The target is the hydrogenase isoenzymes formation protein HypC from Eubacteriales.

Target sequence: MCLAVPAKIKSIDGNMAYADMFGIEKIVDIELIQNPHRDDYILVHAGFAIEKINMEYYDYLQQIFEQETYEEADTDEK

Starting nanobody binder, numbered sequentially: QVQLVESGGGLVQAGGTLKLSCAASGSVSISDIAAWYRQAPGKQRELVASITSVGSTKYADSVKGRFTISKDNAENTLYLRMNSLKPEDTAVYYCKAFQFYFDSVDKYWGQGTQVTVSS

Co-folded model of the target and the binder:
Amino acid sequence: MCLAVPAKIKSIDGNMAYADMFGIEKIVDIELIQNPHRDDYILVHAGFAIEKINMEYYDYLQQIFEQETYEEADTDEK
Amino acid sequence: QVQLVESGGGLVQAGGTLKLSCAASGSVSISDIAAWYRQAPGKQRELVASITSVGSTKYADSVKGRFTISKDNAENTLYLRMNSLKPEDTAVYYCKAFQFYFDSVDKYWGQGTQVTVSS
């Protein structure tokens, strides 16, 4: 099973970036990303960016992950 | 102990072609993500090309259209074919393997092979 998680780059410092993952900021190694920029969308595995993706695919993955979260969470028990 | 060994470097005239190999051995595998880097004298090491487990490739702008990364999983070997070589391609070329696990990434470097392109 693929464990890659979609993220958005918020800031870059060398080969490291702060990236947003479902509202949480994480430090990610971006050394494999060519020409990385703020607001780029990436796939992350174990703190490591493996691929740059476009916004359409990022939005799609975000919707899938959010849908799975809602279906697994019992919101009636708040 | 070195488990990634580059070969195929040497002296070549501008416009020439060279093919680099990186043989992995022991527990080190190039089947996940593998990449070629280079470092010219007085410059920072730069990523040249990478290839994923499914064969997807990426290249630095400076080498697109001239270099081709490939791999042979059965032989556990990474390749870089370099066409239309220029003097600015002169550098030590390193291979790097990334081995992905559920919650970690192990990284391995080769020792490098010299490529010199004469004008």

All structures and outcomes here are computed, and none has been tested by experiment.

Problem: In the binder's CDR3 loop, Phe100 rests against target His45, Phe48 and Ile50, and Phe102 against target Leu3. What follows from changing phenylalanine 100 to leucine and phenylalanine 102 to proline?

Solution: Predicted affinity increases, and both edits are carried forward. Leu100 keeps the His45 contact, while Pro102 only grazes Cys2 and His45. The reduced packing does not explain the gain, though proline may stiffen the loop in a useful shape.

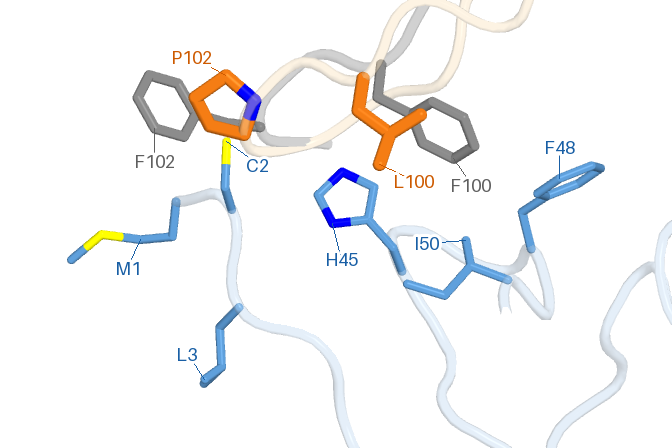
Phenylalanine 100 to leucine and phenylalanine 102 to proline, near target Leu3, His45, Phe48 and Ile50, with old side chains gray, new ones orange and target residues blue. Dashes in these pictures mark polar contacts in a single prediction; the text goes by what most predictions agree on, which may be fewer bonds.

Problem: Binder Pro102 grazes target Cys2 and His45, and its neighbor Asp103 brushes target Ala46. How does the design fare with proline 102 to arginine and aspartate 103 to glycine?

Solution: It ranks far lower than the best design so far, with no reliably predicted binding mode. Removing a proline and adding a glycine may leave CDR3 too flexible.

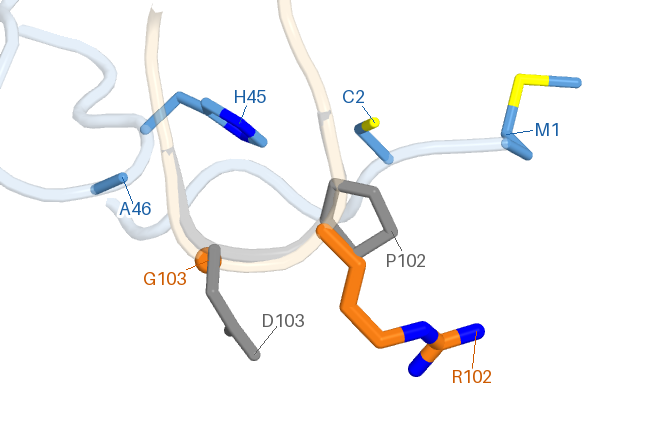
Proline 102 to arginine and aspartate 103 to glycine, with target Cys2, His45 and Ala46.

Problem: Binder Leu100 and Val105 lie against target strand residues His45 and Phe48, respectively. What is the effect of leucine 100 to tyrosine and valine 105 to phenylalanine?

Solution: The pair is computed to be highly unfavorable, and the binder's placement becomes uncertain. Two added rings might crowd this surface, although the starting design accommodates a ring at 100.

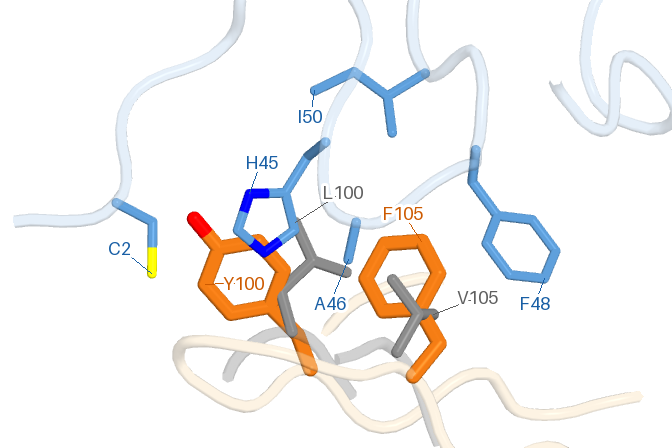
Leucine 100 to tyrosine and valine 105 to phenylalanine, with target His45, Phe48 and Ile50.

Problem: Ile33, in the binder's CDR1, now sits against target Leu32 and Ile50, and Pro102 still skims Cys2 and His45. Where do isoleucine 33 to valine and proline 102 to valine leave the design?

Solution: It scores below the best design so far. Val33 keeps Ile50 but loses Leu32, Val102 brushes Met1 and His45, and binder Leu100 gains contact with Ile50. Valine is one carbon shorter than isoleucine and may not span both hydrophobic partners, though losing the proline could also contribute.

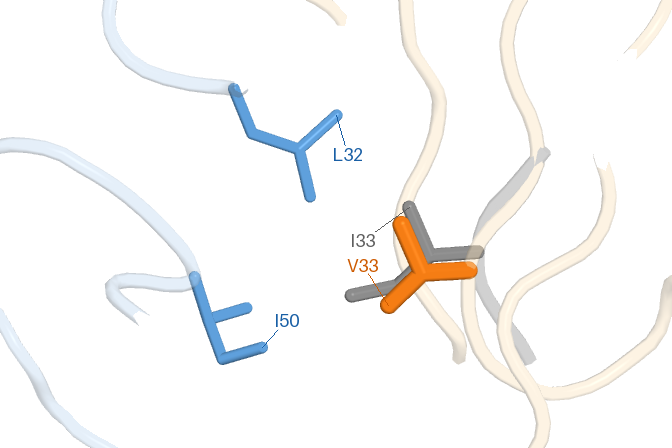
Isoleucine 33 to valine, with target Leu32 and Ile50.

Problem: Target His45 meets both the side chain of binder Leu100 and, through a backbone hydrogen bond, binder Tyr101. What happens with leucine 100 to tyrosine and tyrosine 101 to histidine?

Solution: Predicted affinity decreases sharply, and no dependable complex emerges. A backbone bond can in principle survive a side-chain swap, so the cause may be altered loop shape or a poor fit for Tyr100, now present in two low-ranking designs.

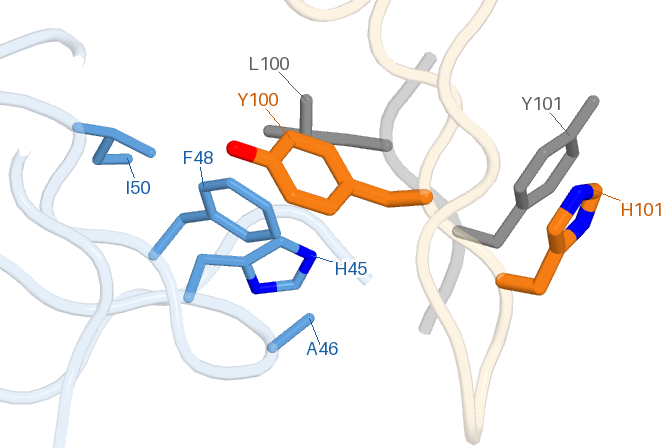
Leucine 100 to tyrosine and tyrosine 101 to histidine, with target His45, Ala46, Phe48 and Ile50.

Problem: Binder Phe98, in CDR3, nestles among target Glu31, Leu32 and Phe48, while Tyr101 makes its backbone bond to His45. How do phenylalanine 98 to leucine and tyrosine 101 to threonine compare?

Solution: This is a much poorer predicted binder, without a trustworthy position on the target. Leucine is hydrophobic but lacks the flat ring that may bridge Leu32 and Phe48. Its effect cannot be separated from that of Thr101.

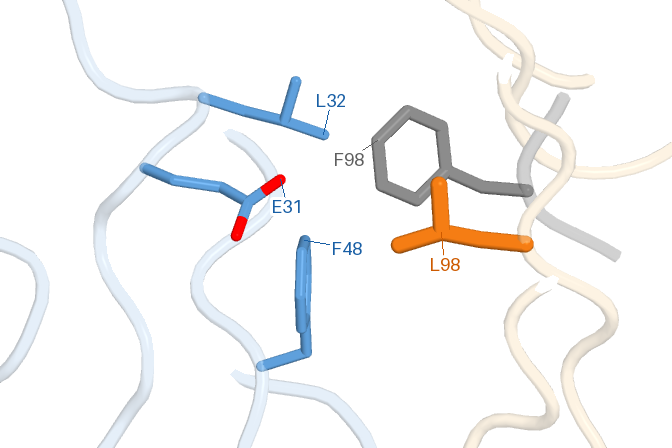
Phenylalanine 98 to leucine, with target Glu31, Leu32 and Phe48.

Problem: Binder Ile33 touches target Leu32 and Ile50, and Leu100 touches His45. What comes of isoleucine 33 to phenylalanine together with leucine 100 to serine?

Solution: The design scores far below the best design so far, and its docking is unresolved. A ring may be too bulky at 33, while small, polar serine offers little surface to His45.

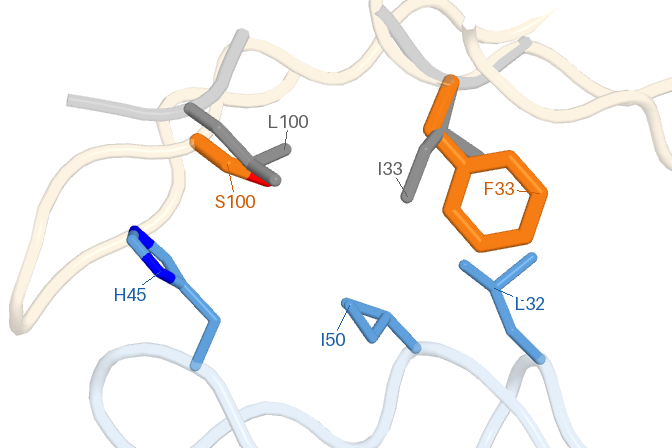
Isoleucine 33 to phenylalanine and leucine 100 to serine, overlaid on the earlier design's pose, with target Leu32, His45 and Ile50.

Problem: Binder Phe98 contacts target Glu31, Leu32 and Phe48, whereas Pro102 only skims Cys2 and His45. How does a design with phenylalanine 98 to tryptophan and proline 102 to leucine rank?

Solution: It ranks much lower, with no convincing arrangement of the two proteins. Tryptophan stays aromatic but may overfill the space, and Leu102 removes proline's backbone restraint.

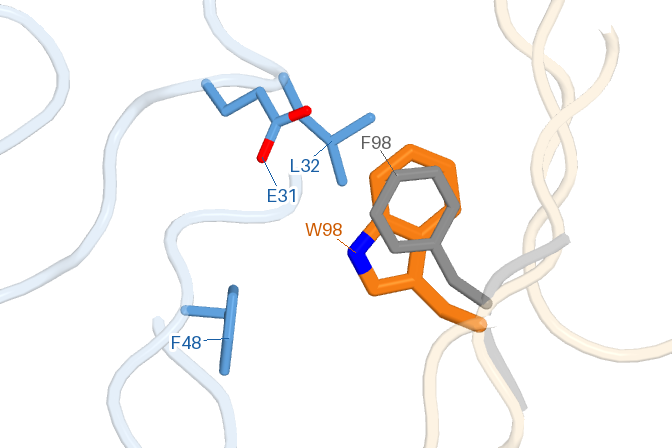
Phenylalanine 98 to tryptophan, with target Glu31, Leu32 and Phe48.

Problem: Binder Tyr59, in CDR2, lightly touches target Gln34, and Phe98 again has Glu31, Leu32 and Phe48 around it. What results from tyrosine 59 to serine with phenylalanine 98 to tryptophan?

Solution: Predicted affinity again decreases steeply, leaving the binding mode in doubt. Trp98 has now fared badly with two different partner edits, which suggests a poor fit without proving it.

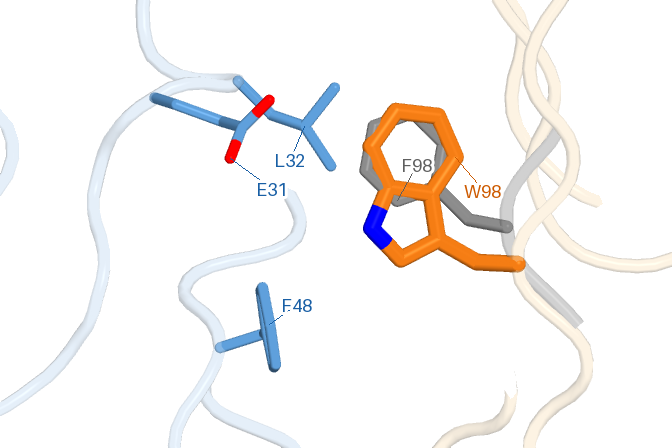
Phenylalanine 98 to tryptophan, beside target Glu31, Leu32 and Phe48.

Problem: With binder Phe98 against target Glu31, Leu32 and Phe48, and Asp103 just reaching Ala46, what do phenylalanine 98 to valine and aspartate 103 to isoleucine do?

Solution: They are computed to be strongly unfavorable, and the complex cannot be modelled with confidence. Smaller and larger residues at 98 have both accompanied steep drops, so the site probably suits phenylalanine's particular shape. Ile103 may add a cost of its own.

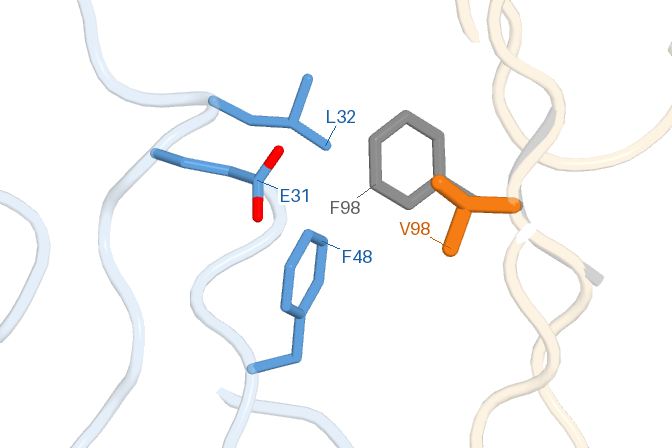
Phenylalanine 98 to valine, superimposed on the earlier design's pose, with target Glu31, Leu32 and Phe48.

Problem: In the binder's CDR2, Thr52 has no consistent target contact and Lys58 grazes target Gln34. What is the outcome of threonine 52 to leucine and lysine 58 to serine?

Solution: The design scores above the best design so far and replaces it. Leu52 rests against target Glu51, Ser58 still grazes Gln34, and binder Lys107 gains a salt bridge to Glu31. Leucine probably extends the interface by covering the nonpolar stem of the glutamate, though neither edit is tested alone.

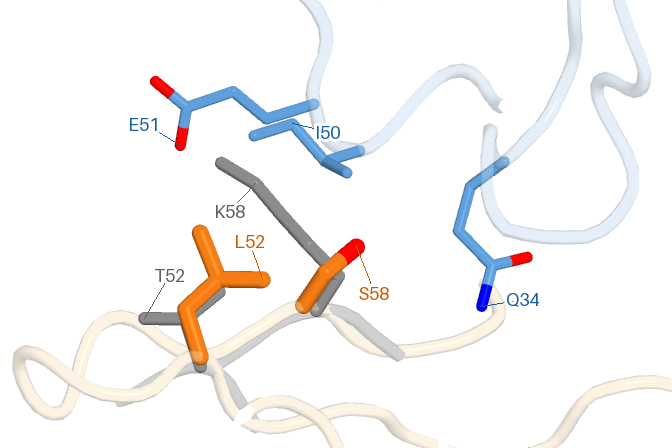
Threonine 52 to leucine and lysine 58 to serine, with target Gln34, Ile50 and Glu51.

Problem: Binder Ser53, in CDR2, makes no lasting target contact, and Ser104, in CDR3, brushes His45 and Ala46. What about serine 53 to alanine and serine 104 to glycine?

Solution: The design ranks about level, and neither edit is kept. Ala53 remains out of contact and Gly104 brushes the same residues, suggesting that neither hydroxyl matters much.

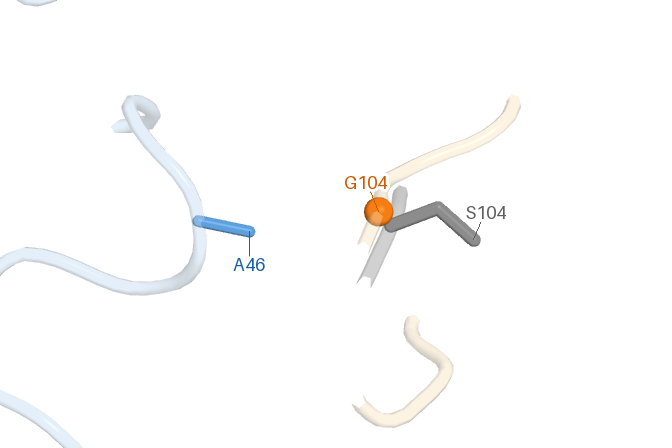
Serine 104 to glycine, with target Ala46.

Problem: Binder Leu100 leans on target His45, and Ser104 skims His45 and Ala46. How does the design respond to leucine 100 to arginine and serine 104 to valine?

Solution: It is a poorer predicted binder. Arg100 still lies against His45 and Val104 keeps the light contacts, but binder Ile33 loses target Leu32. The long, charged arginine or the branched valine may shift the binder enough to open that hydrophobic contact.

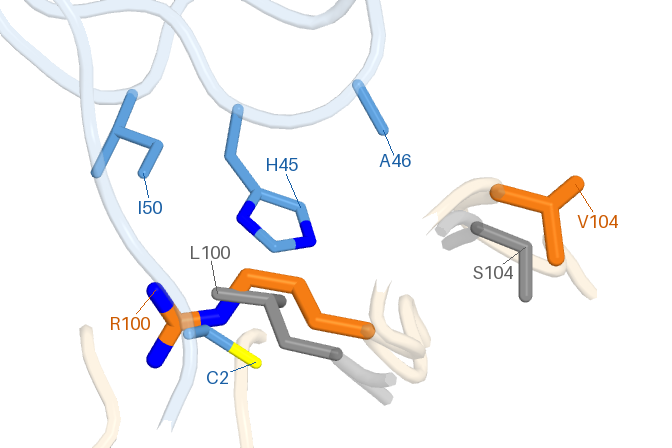
Leucine 100 to arginine and serine 104 to valine, with target Cys2, His45, Ala46 and Ile50.

Problem: Binder Pro102 now grazes only target His45, while Lys107, in CDR3, forms salt bridges with Asp29 and Glu31 and lies against Phe48. What follows from proline 102 to glutamate and lysine 107 to glycine?

Solution: Predicted affinity is essentially unchanged, and the best design so far stays. Glu102 grazes His45, and Gly107 has no persistent contact. The salt bridges may be worth little, as is common when they are exposed to water, or Glu102 may offset their loss. Proline is evidently not essential at 102.

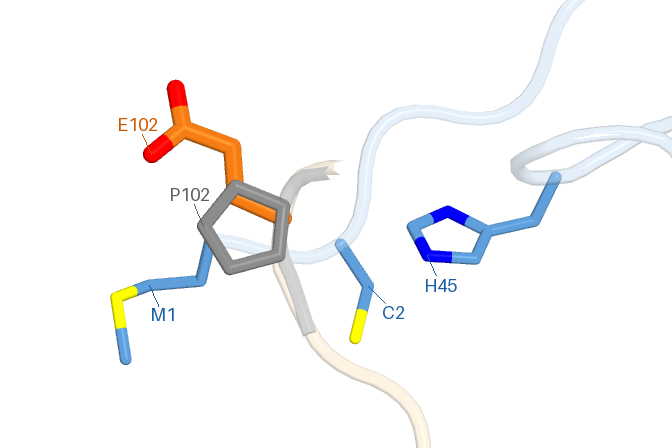
Proline 102 to glutamate, with target Met1, Cys2 and His45.

Problem: Binder Val54, in CDR2, has no regular target contact, and Ser104 brushes His45 and Ala46. What is the effect of valine 54 to serine and serine 104 to glycine?

Solution: The design ranks higher and becomes the best design so far. Ser54 stays out of contact and Gly104 keeps the same light touches, so the contacts do not explain the gain. Gly104 brought no improvement alongside Ala53, which hints at a role for Ser54, perhaps as a more polar surface residue, but does not isolate it.

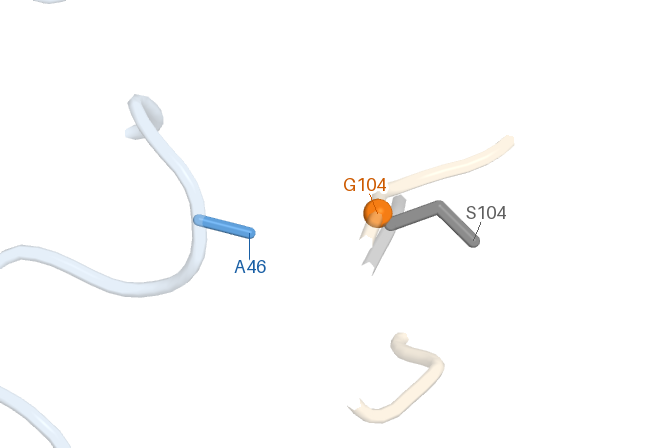
Serine 104 to glycine, beside target Ala46.

Problem: Binder Lys96, in CDR3, forms a salt bridge with target Glu31, and Leu100 rests on His45. How do lysine 96 to tyrosine and leucine 100 to histidine fare?

Solution: The design scores far below the best design so far, with no reliable placement. Tyrosine removes a positive charge beside Glu31, and histidine puts a polar ring where leucine sat. Either could be responsible.

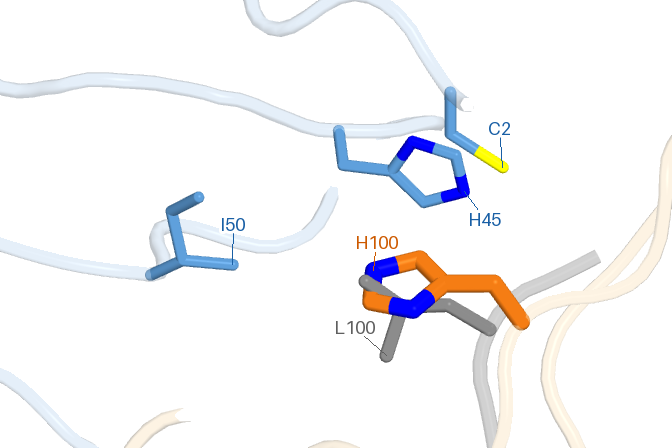
Leucine 100 to histidine, overlaid on the earlier design's pose, with target Cys2, His45 and Ile50.

The best design overall carries Leu52, Ser54, Ser58, Leu100, Pro102 and Gly104. It ranks far higher than the starting design, and its interface is predicted with moderate confidence.

Final sequence: QVQLVESGGGLVQAGGTLKLSCAASGSVSISDIAAWYRQAPGKQRELVASILSSGSTSYADSVKGRFTISKDNAENTLYLRMNSLKPEDTAVYYCKAFQLYPDGVDKYWGQGTQVTVSS

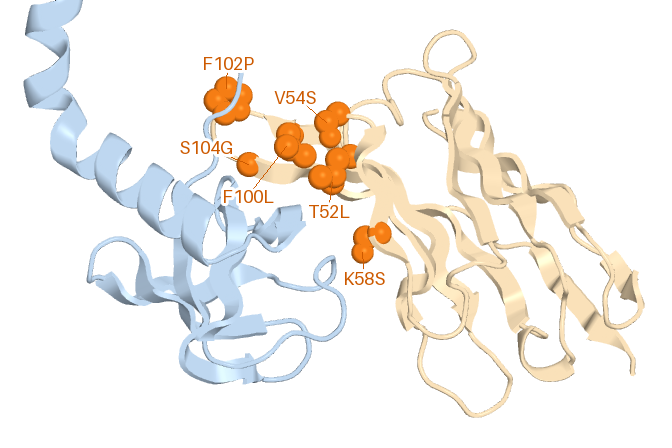
The final complex, with the target pale blue, the binder pale orange and side chains that differ from the start as orange spheres.

For this target, the predictions favor closely fitted hydrophobic side chains over Leu32, Phe48 and Ile50. In the binder, that means phenylalanine at 98, isoleucine at 33 and valine at 105, with framework Leu47 against target Leu32 and Gln34. Leucine is favored at 100, against target His45, and at 52, against Glu51. Binder Tyr101 adds a backbone hydrogen bond to His45.

Among the modelled polar contacts, target Glu31 pairs with binder Lys96 and framework Tyr37, and target Asn35 with framework Asp61. Binder Lys107 complements target Asp29 and Glu31 but appears more replaceable. At the margins, the favored design has serine at 54 and 58, proline at 102 and glycine at 104.

The predictions argue against resizing binder residues 33 or 98, placing polar or charged side chains at 100, adding rings at 96 or 105, and replacing Tyr101 or Asp103. Because every edit is made as part of a pair, these preferences for single positions remain inferences.